# Mutating a nanobody against a DUF1508 domain-containing protein

The target was a DUF1508 domain-containing protein from Clostridiaceae, possibly a single domain of it: MAFFQVKLNPSGRFYFVFCHQEDFSMVSRSYADRAQLEESIVQLRKFSDLYEIIDRHPPAFYPCFLIHKECSGQVFFQAYGLKGDLIMTSMPFHTLAECQKAIAALKQRAKDSKVQDLT

The starting nanobody, numbered sequentially along its chain: QVQLVETGGGLVQPGGSLRLSCAASGFTFSSRIMGWARQVPGKGLEWVSYISTDGTAYYQDSVKGRFTISRDNAKSTVYLQMNSLKPEDTAVYYCATLLGRTGNLDAYESWGQGTQVTVSS

The predicted pose of the binder on its target:
């Protein structure tokens, strides 16, 4: 089961998380207003299946999923939208294969994921 | 399902000490980075400290040497020992879960309700 959750942080800014079963989660950047947050969720739901997966910095193409490899061997990814804006950051994974599987799950599930309003 | 409940706030004189506790439930506590942030009147939300799953602690410069973060995985609890408190430490303190090792508040997944700390003579 995969879903988005819309939340408020203590300073009153909106953010959302994406949860895929109990496998992984991602957190969005914060937004001053809900409309901007909703545009980002729509972008992920409608278009993230078409995003390029890029592992070189800076990315040559937007929109994309950008993979980060840390010296520790941990890997995480970020989703960047059409205008090059950061949308979400994933939890870290132990391996590149786990990270790639999480990207594939997001691309497969985002369009049918429910949006829970926890504000 | 994630719940974070802070306790231990209160009124203290400058130079005093307080110990905050955050009881956690609804997730595997030992697998998560835990942290504290504070909402400072007139300045907004800022990070204070976080502690990794292996127990490594990180601190904002303004609290380093005065504050100590610790965790008890058996009790699913994270603590913040605050010594040598100053009036500028006055804030609502929040417990949080983090997705990564960073002071960037945009990496914070879940937040507690907050506990007030007031340092006043």
């Amino acid at each position: 089961m995969a879903f988005f959750q819309v939340k408020l942080n203590p300073s009153g800014r909106f953010y959302f998380v994406f949860c895929h079963q109990e496998d992984f989660s991602m957190v969005s950047r914060s937004y001053a207003d809900r409309a901007q947050l909703e545009e980002s969720i729509v972008q992920l739901r409608k278009f993230s299946d078409l995003y390029e997966i890029i592992d070189r910095h800076p990315p040559a193409f937007y929109p994309c999923f950008l993979i980060h490899k840390e010296c520790s061997g941990q890997v995480f990814f970020q989703a960047y939208g059409l205008k090059g804006d950061l949308i979400m950051t994933s939890m870290p994974f132990h391996t590149l294969a786990e990270c790639q599987k999480a990207i594939a799950a997001l691309k497969q599930r985002a369009k049918d994921s429910k949006v829970q309003d926890l504000t | 399902q994630v719940q974070l409940v802070e306790t231990g706030g209160g009124l203290v004189q400058p130079g005093g000490s307080l110990r905050l506790s955050c009881a956690a439930s609804g997730f595997t506590f030992s697998s998560r980075i835990m942290g504290w942030a504070r909402q400072v009147p007139g300045k907004g939300l800022e990070w204070v400290s976080y502690i990794s799953t292996d127990g490594t602690a990180y601190y904002q410069d303004s609290v380093k040497g005065r504050f100590t973060i610790s965790r008890d995985n058996a009790k699913s609890t994270v603590y913040l020992q605050m010594n040598s408190l100053k009036p500028e430490d006055t804030a609502v303190y929040y417990c949080a879960t983090l997705l990564g090792r960073t002071g960037n508040l945009d990496a914070y997944e879940s937040w507690g309700q907050g506990t007030q700390v007031t340092v006043s003579s």

All structures and binding changes here were computed from predicted interfaces, not measured.

## Round 1: Asp106→Val

Asp106, in the binder's CDR3 loop, hydrogen-bonded to the target's Ser30. Replacing it with valine was expected to hurt binding. The variant could not be docked reliably, perhaps because a branched, nonpolar side chain suited this polar spot poorly.

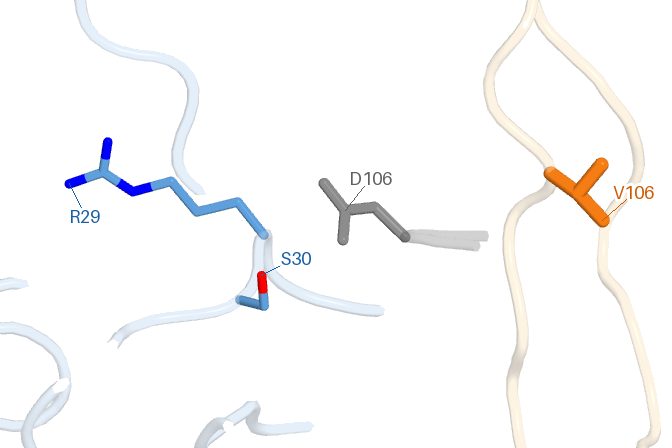
Asp106→Val overlaid on the earlier pose near Arg29 and Ser30, with the old side chain gray, the new one orange and target residues blue. Here and below, any dashes link polar atoms that lie close in one sampled model; a bond that most other predictions lack is treated as absent in the text.

## Round 2: Asp106→Ser + Glu109→Ala

Along with Asp106, this round changed CDR3's Glu109, which hydrogen-bonded to the target's Ser25, lay against Val27 and made a backbone hydrogen bond with Tyr15. The pair was expected to hurt badly, and no dependable pose emerged. Alanine lacks glutamate's reach and hydrogen-bonding side chain, a plausible cost, although either mutation could have been responsible.

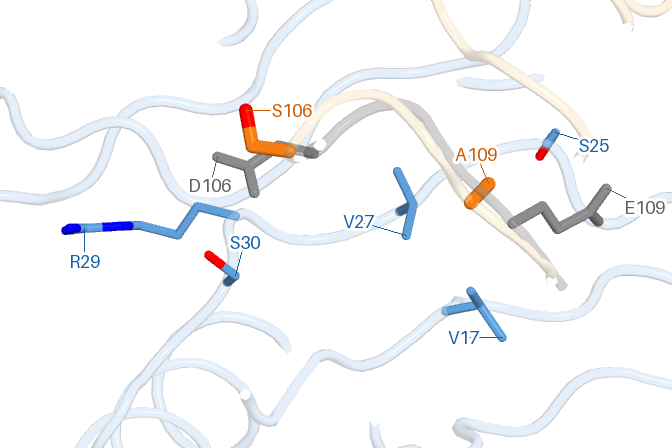
Asp106→Ser + Glu109→Ala beside target Ser25, Val27 and Ser30.

## Round 3: Asp106→Glu + Glu109→Thr

The binder's partners for target Ser30 and Ser25 changed again, with both positions staying polar. A large loss of binding was expected, and the placement was uncertain. Polarity alone apparently did not suffice, since hydrogen bonds also need the proper distance and angle.

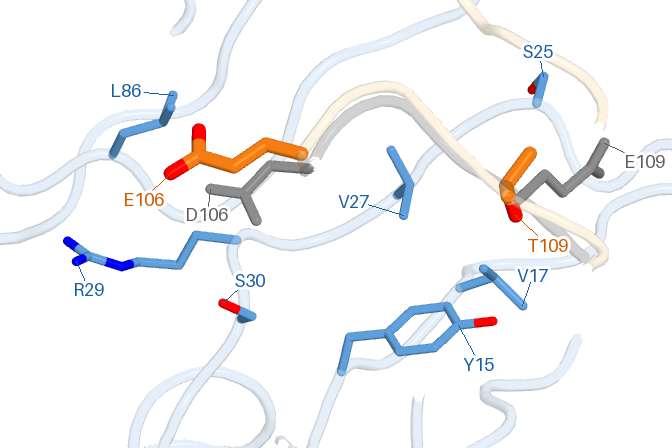
Asp106→Glu + Glu109→Thr near target Tyr15, Ser25, Val27 and Ser30.

## Round 4: Leu98→Gly + Leu99→Val

In CDR3, Leu98 had no consistent contact with the target, while Leu99 rested against its Met26, Val27 and Met91. Shrinking both was expected to help, and the variant became the baseline.

Gly98 still made no lasting contact. Val99 kept Val27 and Met91 but exchanged Met26 for Ser90, and the binder's Arg101 gained a salt bridge to target Glu70. Less bulk and a more flexible backbone may have let the loop settle differently, though neither mutation was tested alone.

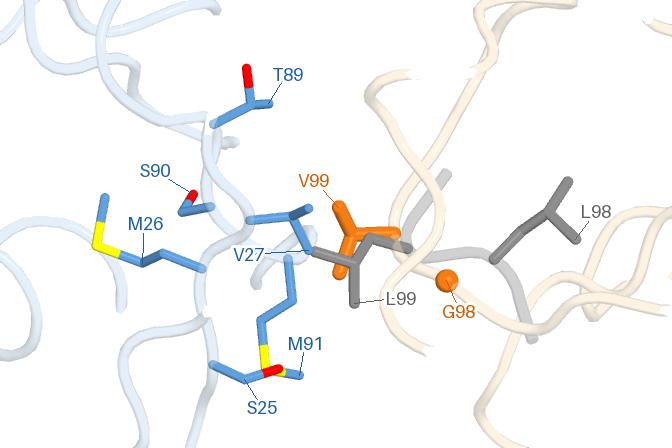
Leu98→Gly + Leu99→Val with target Met26, Val27, Ser90 and Met91.

## Round 5: Arg101→Asp

CDR3's Arg101 now lay against the target's Glu70 and Phe76, pairing its charge with the former. Aspartate here was expected to hurt severely. The model found no trustworthy pose, and the likely reason was repulsion between the new negative charge and Glu70.

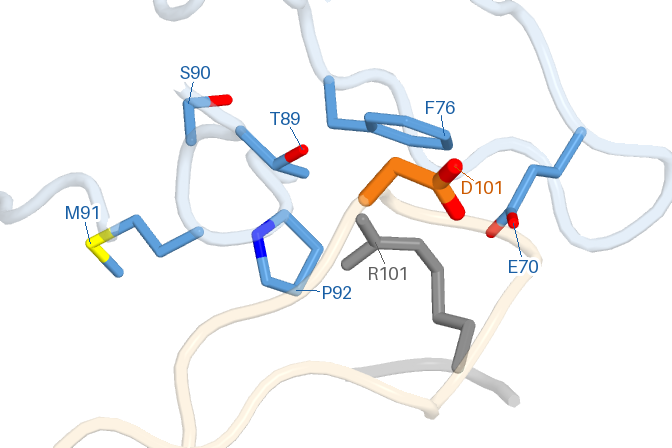
Arg101→Asp superimposed on the earlier pose, near target Glu70 and Phe76.

## Round 6: Arg32→Asn + Arg101→Ile + Glu109→Asp

Arg32, in CDR1, only grazed target Ser25, and Arg101 held the Glu70 salt bridge. Glu109 bonded to the target's Ser25, touched Val17 and Val27, and used its backbone to bind Lys7 and Tyr15.

Together the mutations were expected to hurt greatly, leaving the binding mode unresolved. Aspartate kept the charge at 109 but may have been too short, and the simultaneous loss of both arginines obscured the cause.

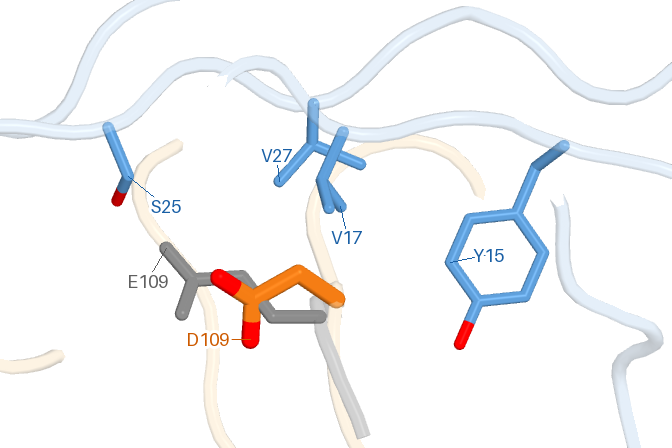
Glu109→Asp among target Tyr15, Val17, Ser25 and Val27.

## Round 7: Arg101→Lys

This mutation retained the positive charge of Arg101, the binder residue touching target Glu70 and Phe76. It was expected to hurt. Lysine preserved the salt bridge, but the Phe76 contact disappeared and the pose shifted. Arginine's broad, flat tip may have offered a packing surface that lysine could not.

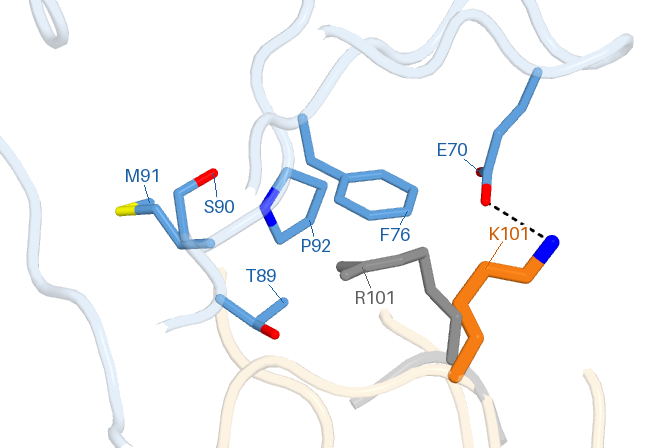
Arg101→Lys beside target Glu70 and Phe76.

## Round 8: Arg101→Leu + Asp106→Tyr

Before this round, Arg101 engaged the target's Glu70 and Phe76, while Asp106 touched Arg29 and bonded to both the side chain and backbone of Ser30. The two replacements were expected to hurt binding.

The nanobody adopted a different pose. Leu101 had no stable partner, whereas Tyr106 lay against target Phe76, Met91 and Pro92 and formed a backbone hydrogen bond with Thr89. This new packing apparently did not repay what the rearrangement cost.

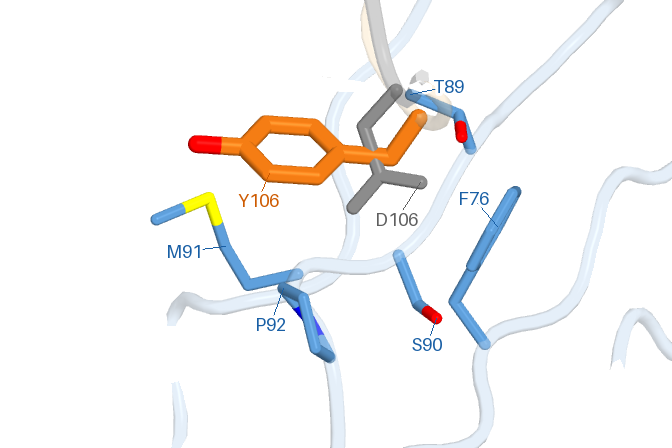
Asp106→Tyr near target Phe76, Thr89, Met91 and Pro92, with the old binder overlaid on the new pose.

## Round 9: Ala107→Leu

Ala107 in CDR3 just brushed the target's Val27. Leucine was expected to help, so it joined the baseline. The larger side chain packed against target Thr89, probably covering strand surface that alanine was too small to reach. Threonine is polar, but its methyl group can support such nonpolar contact.

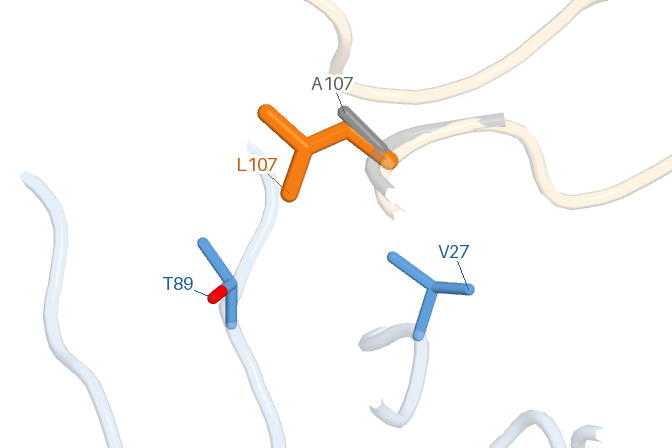
Ala107→Leu with target Val27 and Thr89.

## Round 10: Ile33→Thr + Arg101→Phe + Thr102→Ser

Neither Ile33 in CDR1 nor Thr102 in CDR3 touched the target consistently, while Arg101 paired with target Glu70. The combination was expected to make little difference, and the baseline stayed. None of the new residues made a persistent contact. The salt bridge thus seemed dispensable in this setting, unless the other mutations offset its loss.

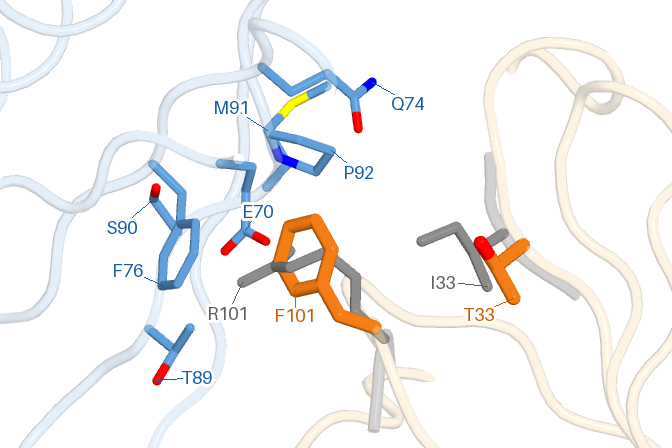
Arg101→Phe + Ile33→Thr, with target residues including Glu70, Phe76 and Met91.

## Round 11: Arg101→Ile + Ser110→Glu

Arg101 again began with its bridge to target Glu70, and CDR3's Ser110 hydrogen-bonded to target Lys7. Changing both was expected to hurt. Ile101 touched Phe76, and Glu110 formed a salt bridge with Lys7. These reasonable-looking contacts did not explain the decline, although an exposed salt bridge often gains little once the cost of shedding water is paid.

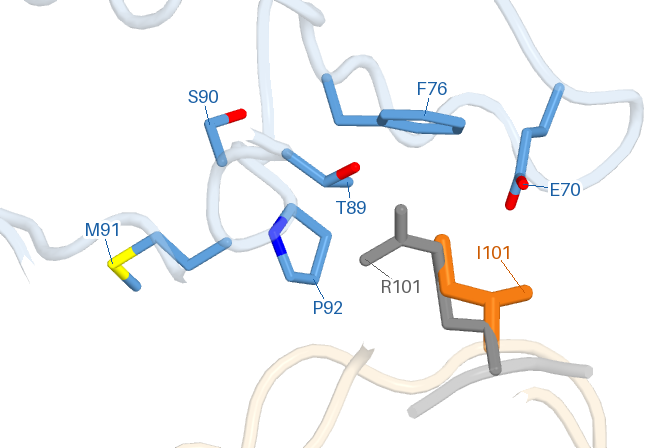
Arg101→Ile near target Glu70 and Phe76.

## Round 12: Arg32→His + Val99→Ile + Arg101→Trp

The binder's Arg32 skimmed target Ser25, Val99 sat against Val27, Ser90 and Met91, and Arg101 paired with Glu70. This set was expected to hurt substantially. No credible complex was predicted. Added bulk in CDR3 or the loss of a long, charged side chain at 32 could each have contributed.

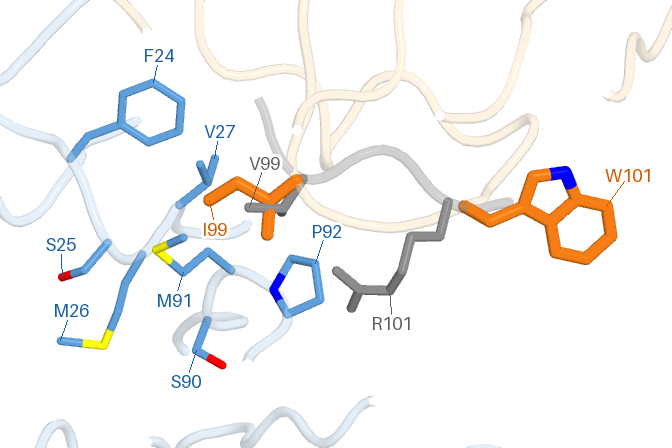
Val99→Ile + Arg101→Trp near target Val27, Ser90, Met91 and Pro92.

## Round 13: Arg32→Thr

Here Arg32, with its marginal contact to target Ser25, was changed alone. Threonine was expected to hurt a great deal, and the nanobody no longer had a well-defined placement. So faint a contact could hardly explain this. The arginine may have mattered through its charge or by supporting the neighboring loops.

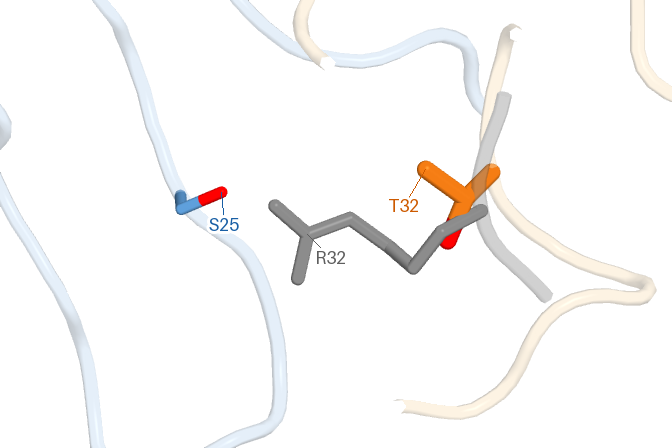
Arg32→Thr beside target Ser25.

## Round 14: Arg32→Glu + Val99→Ile + Asp106→Ser

On the target, Arg32 grazed Ser25, Val99 touched Val27, Ser90 and Met91, and Asp106 lay against Arg29 while bonding to Ser30. The expected harm to binding was large, with no reliable pose to inspect. Given the threonine result, reversing the charge at 32 was a reasonable suspect, but it was not isolated.

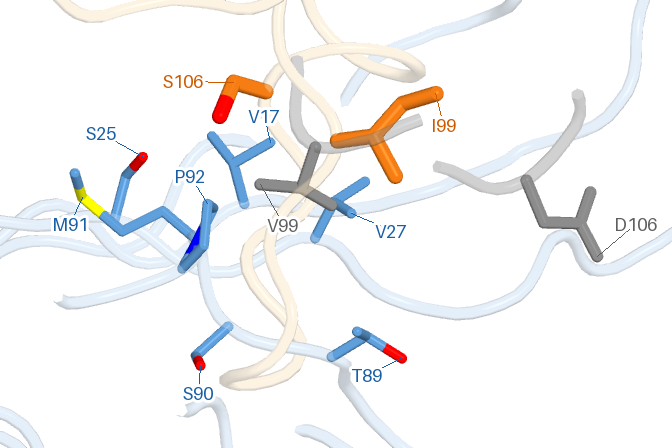
Val99→Ile + Asp106→Ser placed on the earlier pose, near target Val27, Ser90 and Met91.

## Round 15: Arg32→Glu + Val99→Ile + Ser110→Gly

The same mutations of Arg32, near target Ser25, and Val99, against Val27, Ser90 and Met91, now accompanied removal of the Ser110 side chain, a partner of target Lys7. This too was expected to hurt heavily, and docking remained uncertain. The shared mutations were the likelier cause, although glycine could also have loosened the loop.

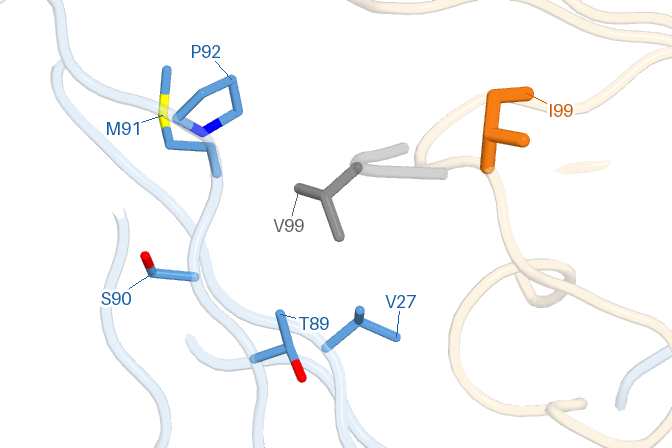
Val99→Ile overlaid on the earlier pose, with target Val27, Ser90 and Met91.

## Round 16: Val99→Leu + Arg101→Phe + Leu107→Tyr

In the baseline, Val99 contacted the target's Val27, Ser90 and Met91, Arg101 bridged to Glu70, and Leu107 touched Thr89. The mutations were expected neither to help nor to hurt appreciably, and were not kept.

Leu99 added Thr89 to its contacts, Tyr107 retained Thr89, and Phe101 settled against Phe76, Met91 and Pro92. This largely nonpolar patch seemed to accept bigger side chains without rewarding them overall.

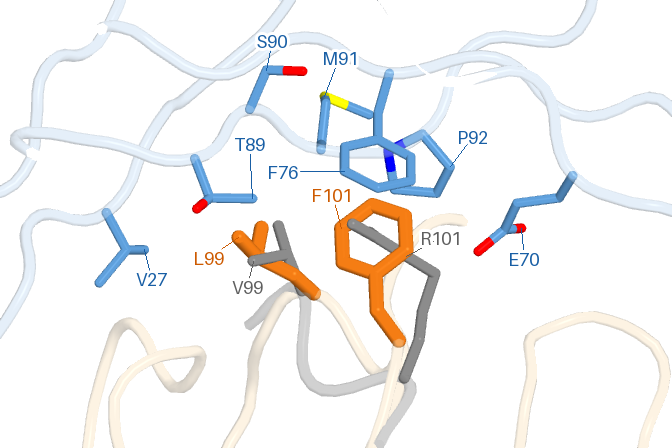
Val99→Leu + Arg101→Phe with target Val27, Phe76, Met91 and Pro92.

## Round 17: Ser31→Lys + Arg32→Lys + Ile33→Thr

Of these CDR1 residues, only Arg32 had even a slight contact, with target Ser25. The triple mutation was expected to help, and it became the baseline.

Lys32 hydrogen-bonded to Ser25, while Lys31 and Thr33 had no regular target partners. Lysine may have preserved a useful length and charge while positioning its tip better, but the gain could only be credited to the group.

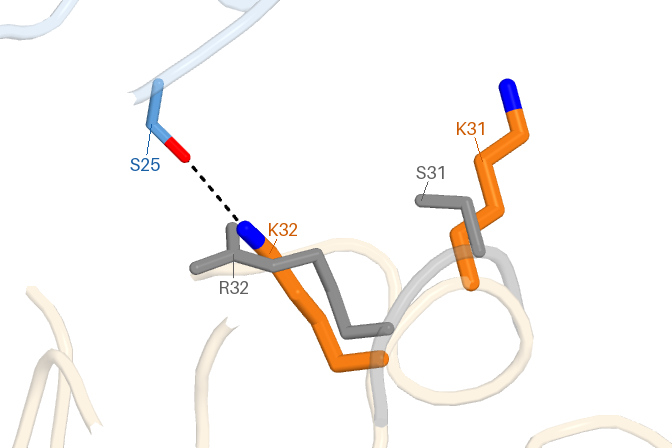
Ser31→Lys + Arg32→Lys near target Ser25.

## Round 18: Asp106→Gln

Asp106 still hydrogen-bonded to the target's Ser30. Glutamine was expected to help, and it was carried forward.

Gln106 itself made no sustained contact, but the pose shifted. The binder's Thr102 reached target Phe76, Gly103 made a backbone hydrogen bond with Glu70, and Leu105 packed against Thr89. Meanwhile, Lys32 lost its bond to target Ser25, Leu45 left Ser11, and Val99 left Val27. The benefit was probably indirect, with a neutral, polar residue letting CDR3 rearrange in a way that outweighed the lost contacts.

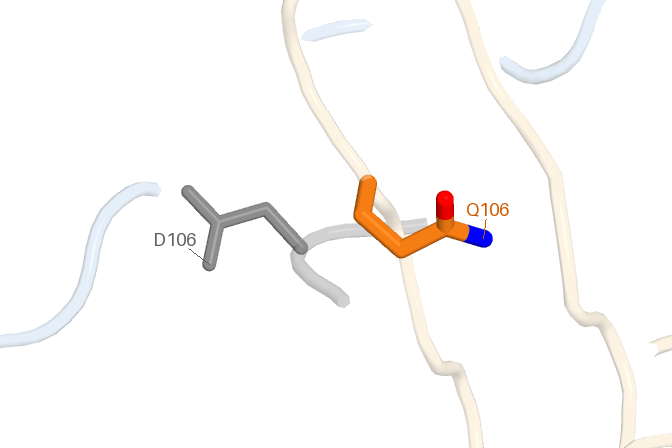
Asp106→Gln with the old binder overlaid on the new pose and no target residue close enough to draw.

## The resulting design and what the target wants

The best design came from round 18: QVQLVETGGGLVQPGGSLRLSCAASGFTFSKKTMGWARQVPGKGLEWVSYISTDGTAYYQDSVKGRFTISRDNAKSTVYLQMNSLKPEDTAVYYCATGVGRTGNLQLYESWGQGTQVTVSS

It carried Ser31→Lys + Arg32→Lys + Ile33→Thr + Leu98→Gly + Leu99→Val + Asp106→Gln + Ala107→Leu. Its interface was predicted with confidence, and it was expected to bind far better than the starting nanobody.

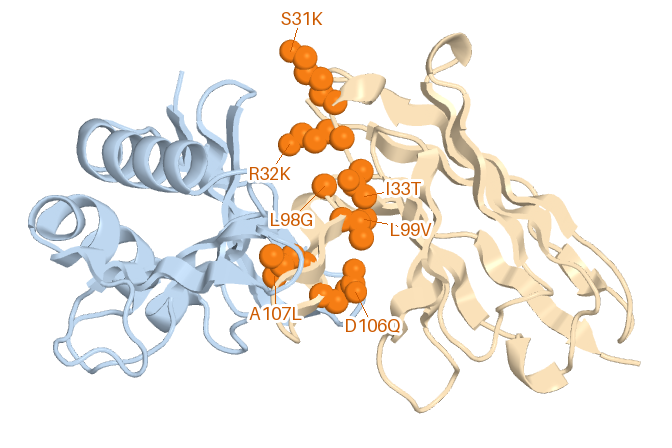
The final complex, with the target pale blue, the binder pale orange and side chains that differ from the start as orange spheres.

The predictions favored a binder that combined hydrogen bonds to the target's strands with nonpolar packing. Glu109 bound target Lys7 and Tyr15 through its backbone and also bonded to Ser25, while Ser110 bonded to Lys7. Leucines at 105 and 107 covered target Thr89, with Leu107 also reaching Val27 and Met91, and Thr102 lay against Phe76 and Pro92. Gly103 bonded to target Glu70 through the backbone, and CDR1's Thr28 to Glu22. The binder's framework residues Leu45, Tyr94 and Trp111 supplied nonpolar surfaces around target Pro10.

Away from these final contacts, the predictions favored a long, positive side chain at binder position 32, glutamine at 106, and the small Gly98 and Val99 pair. At 101, arginine outperformed lysine, while phenylalanine was tolerated in combinations. The changes to avoid were aspartate at 101, threonine at 32 and valine at 106, each predicted to hurt alone. Replacing Glu109, putting isoleucine at 99 or making 32 acidic also looked risky, though these were tested only alongside other mutations.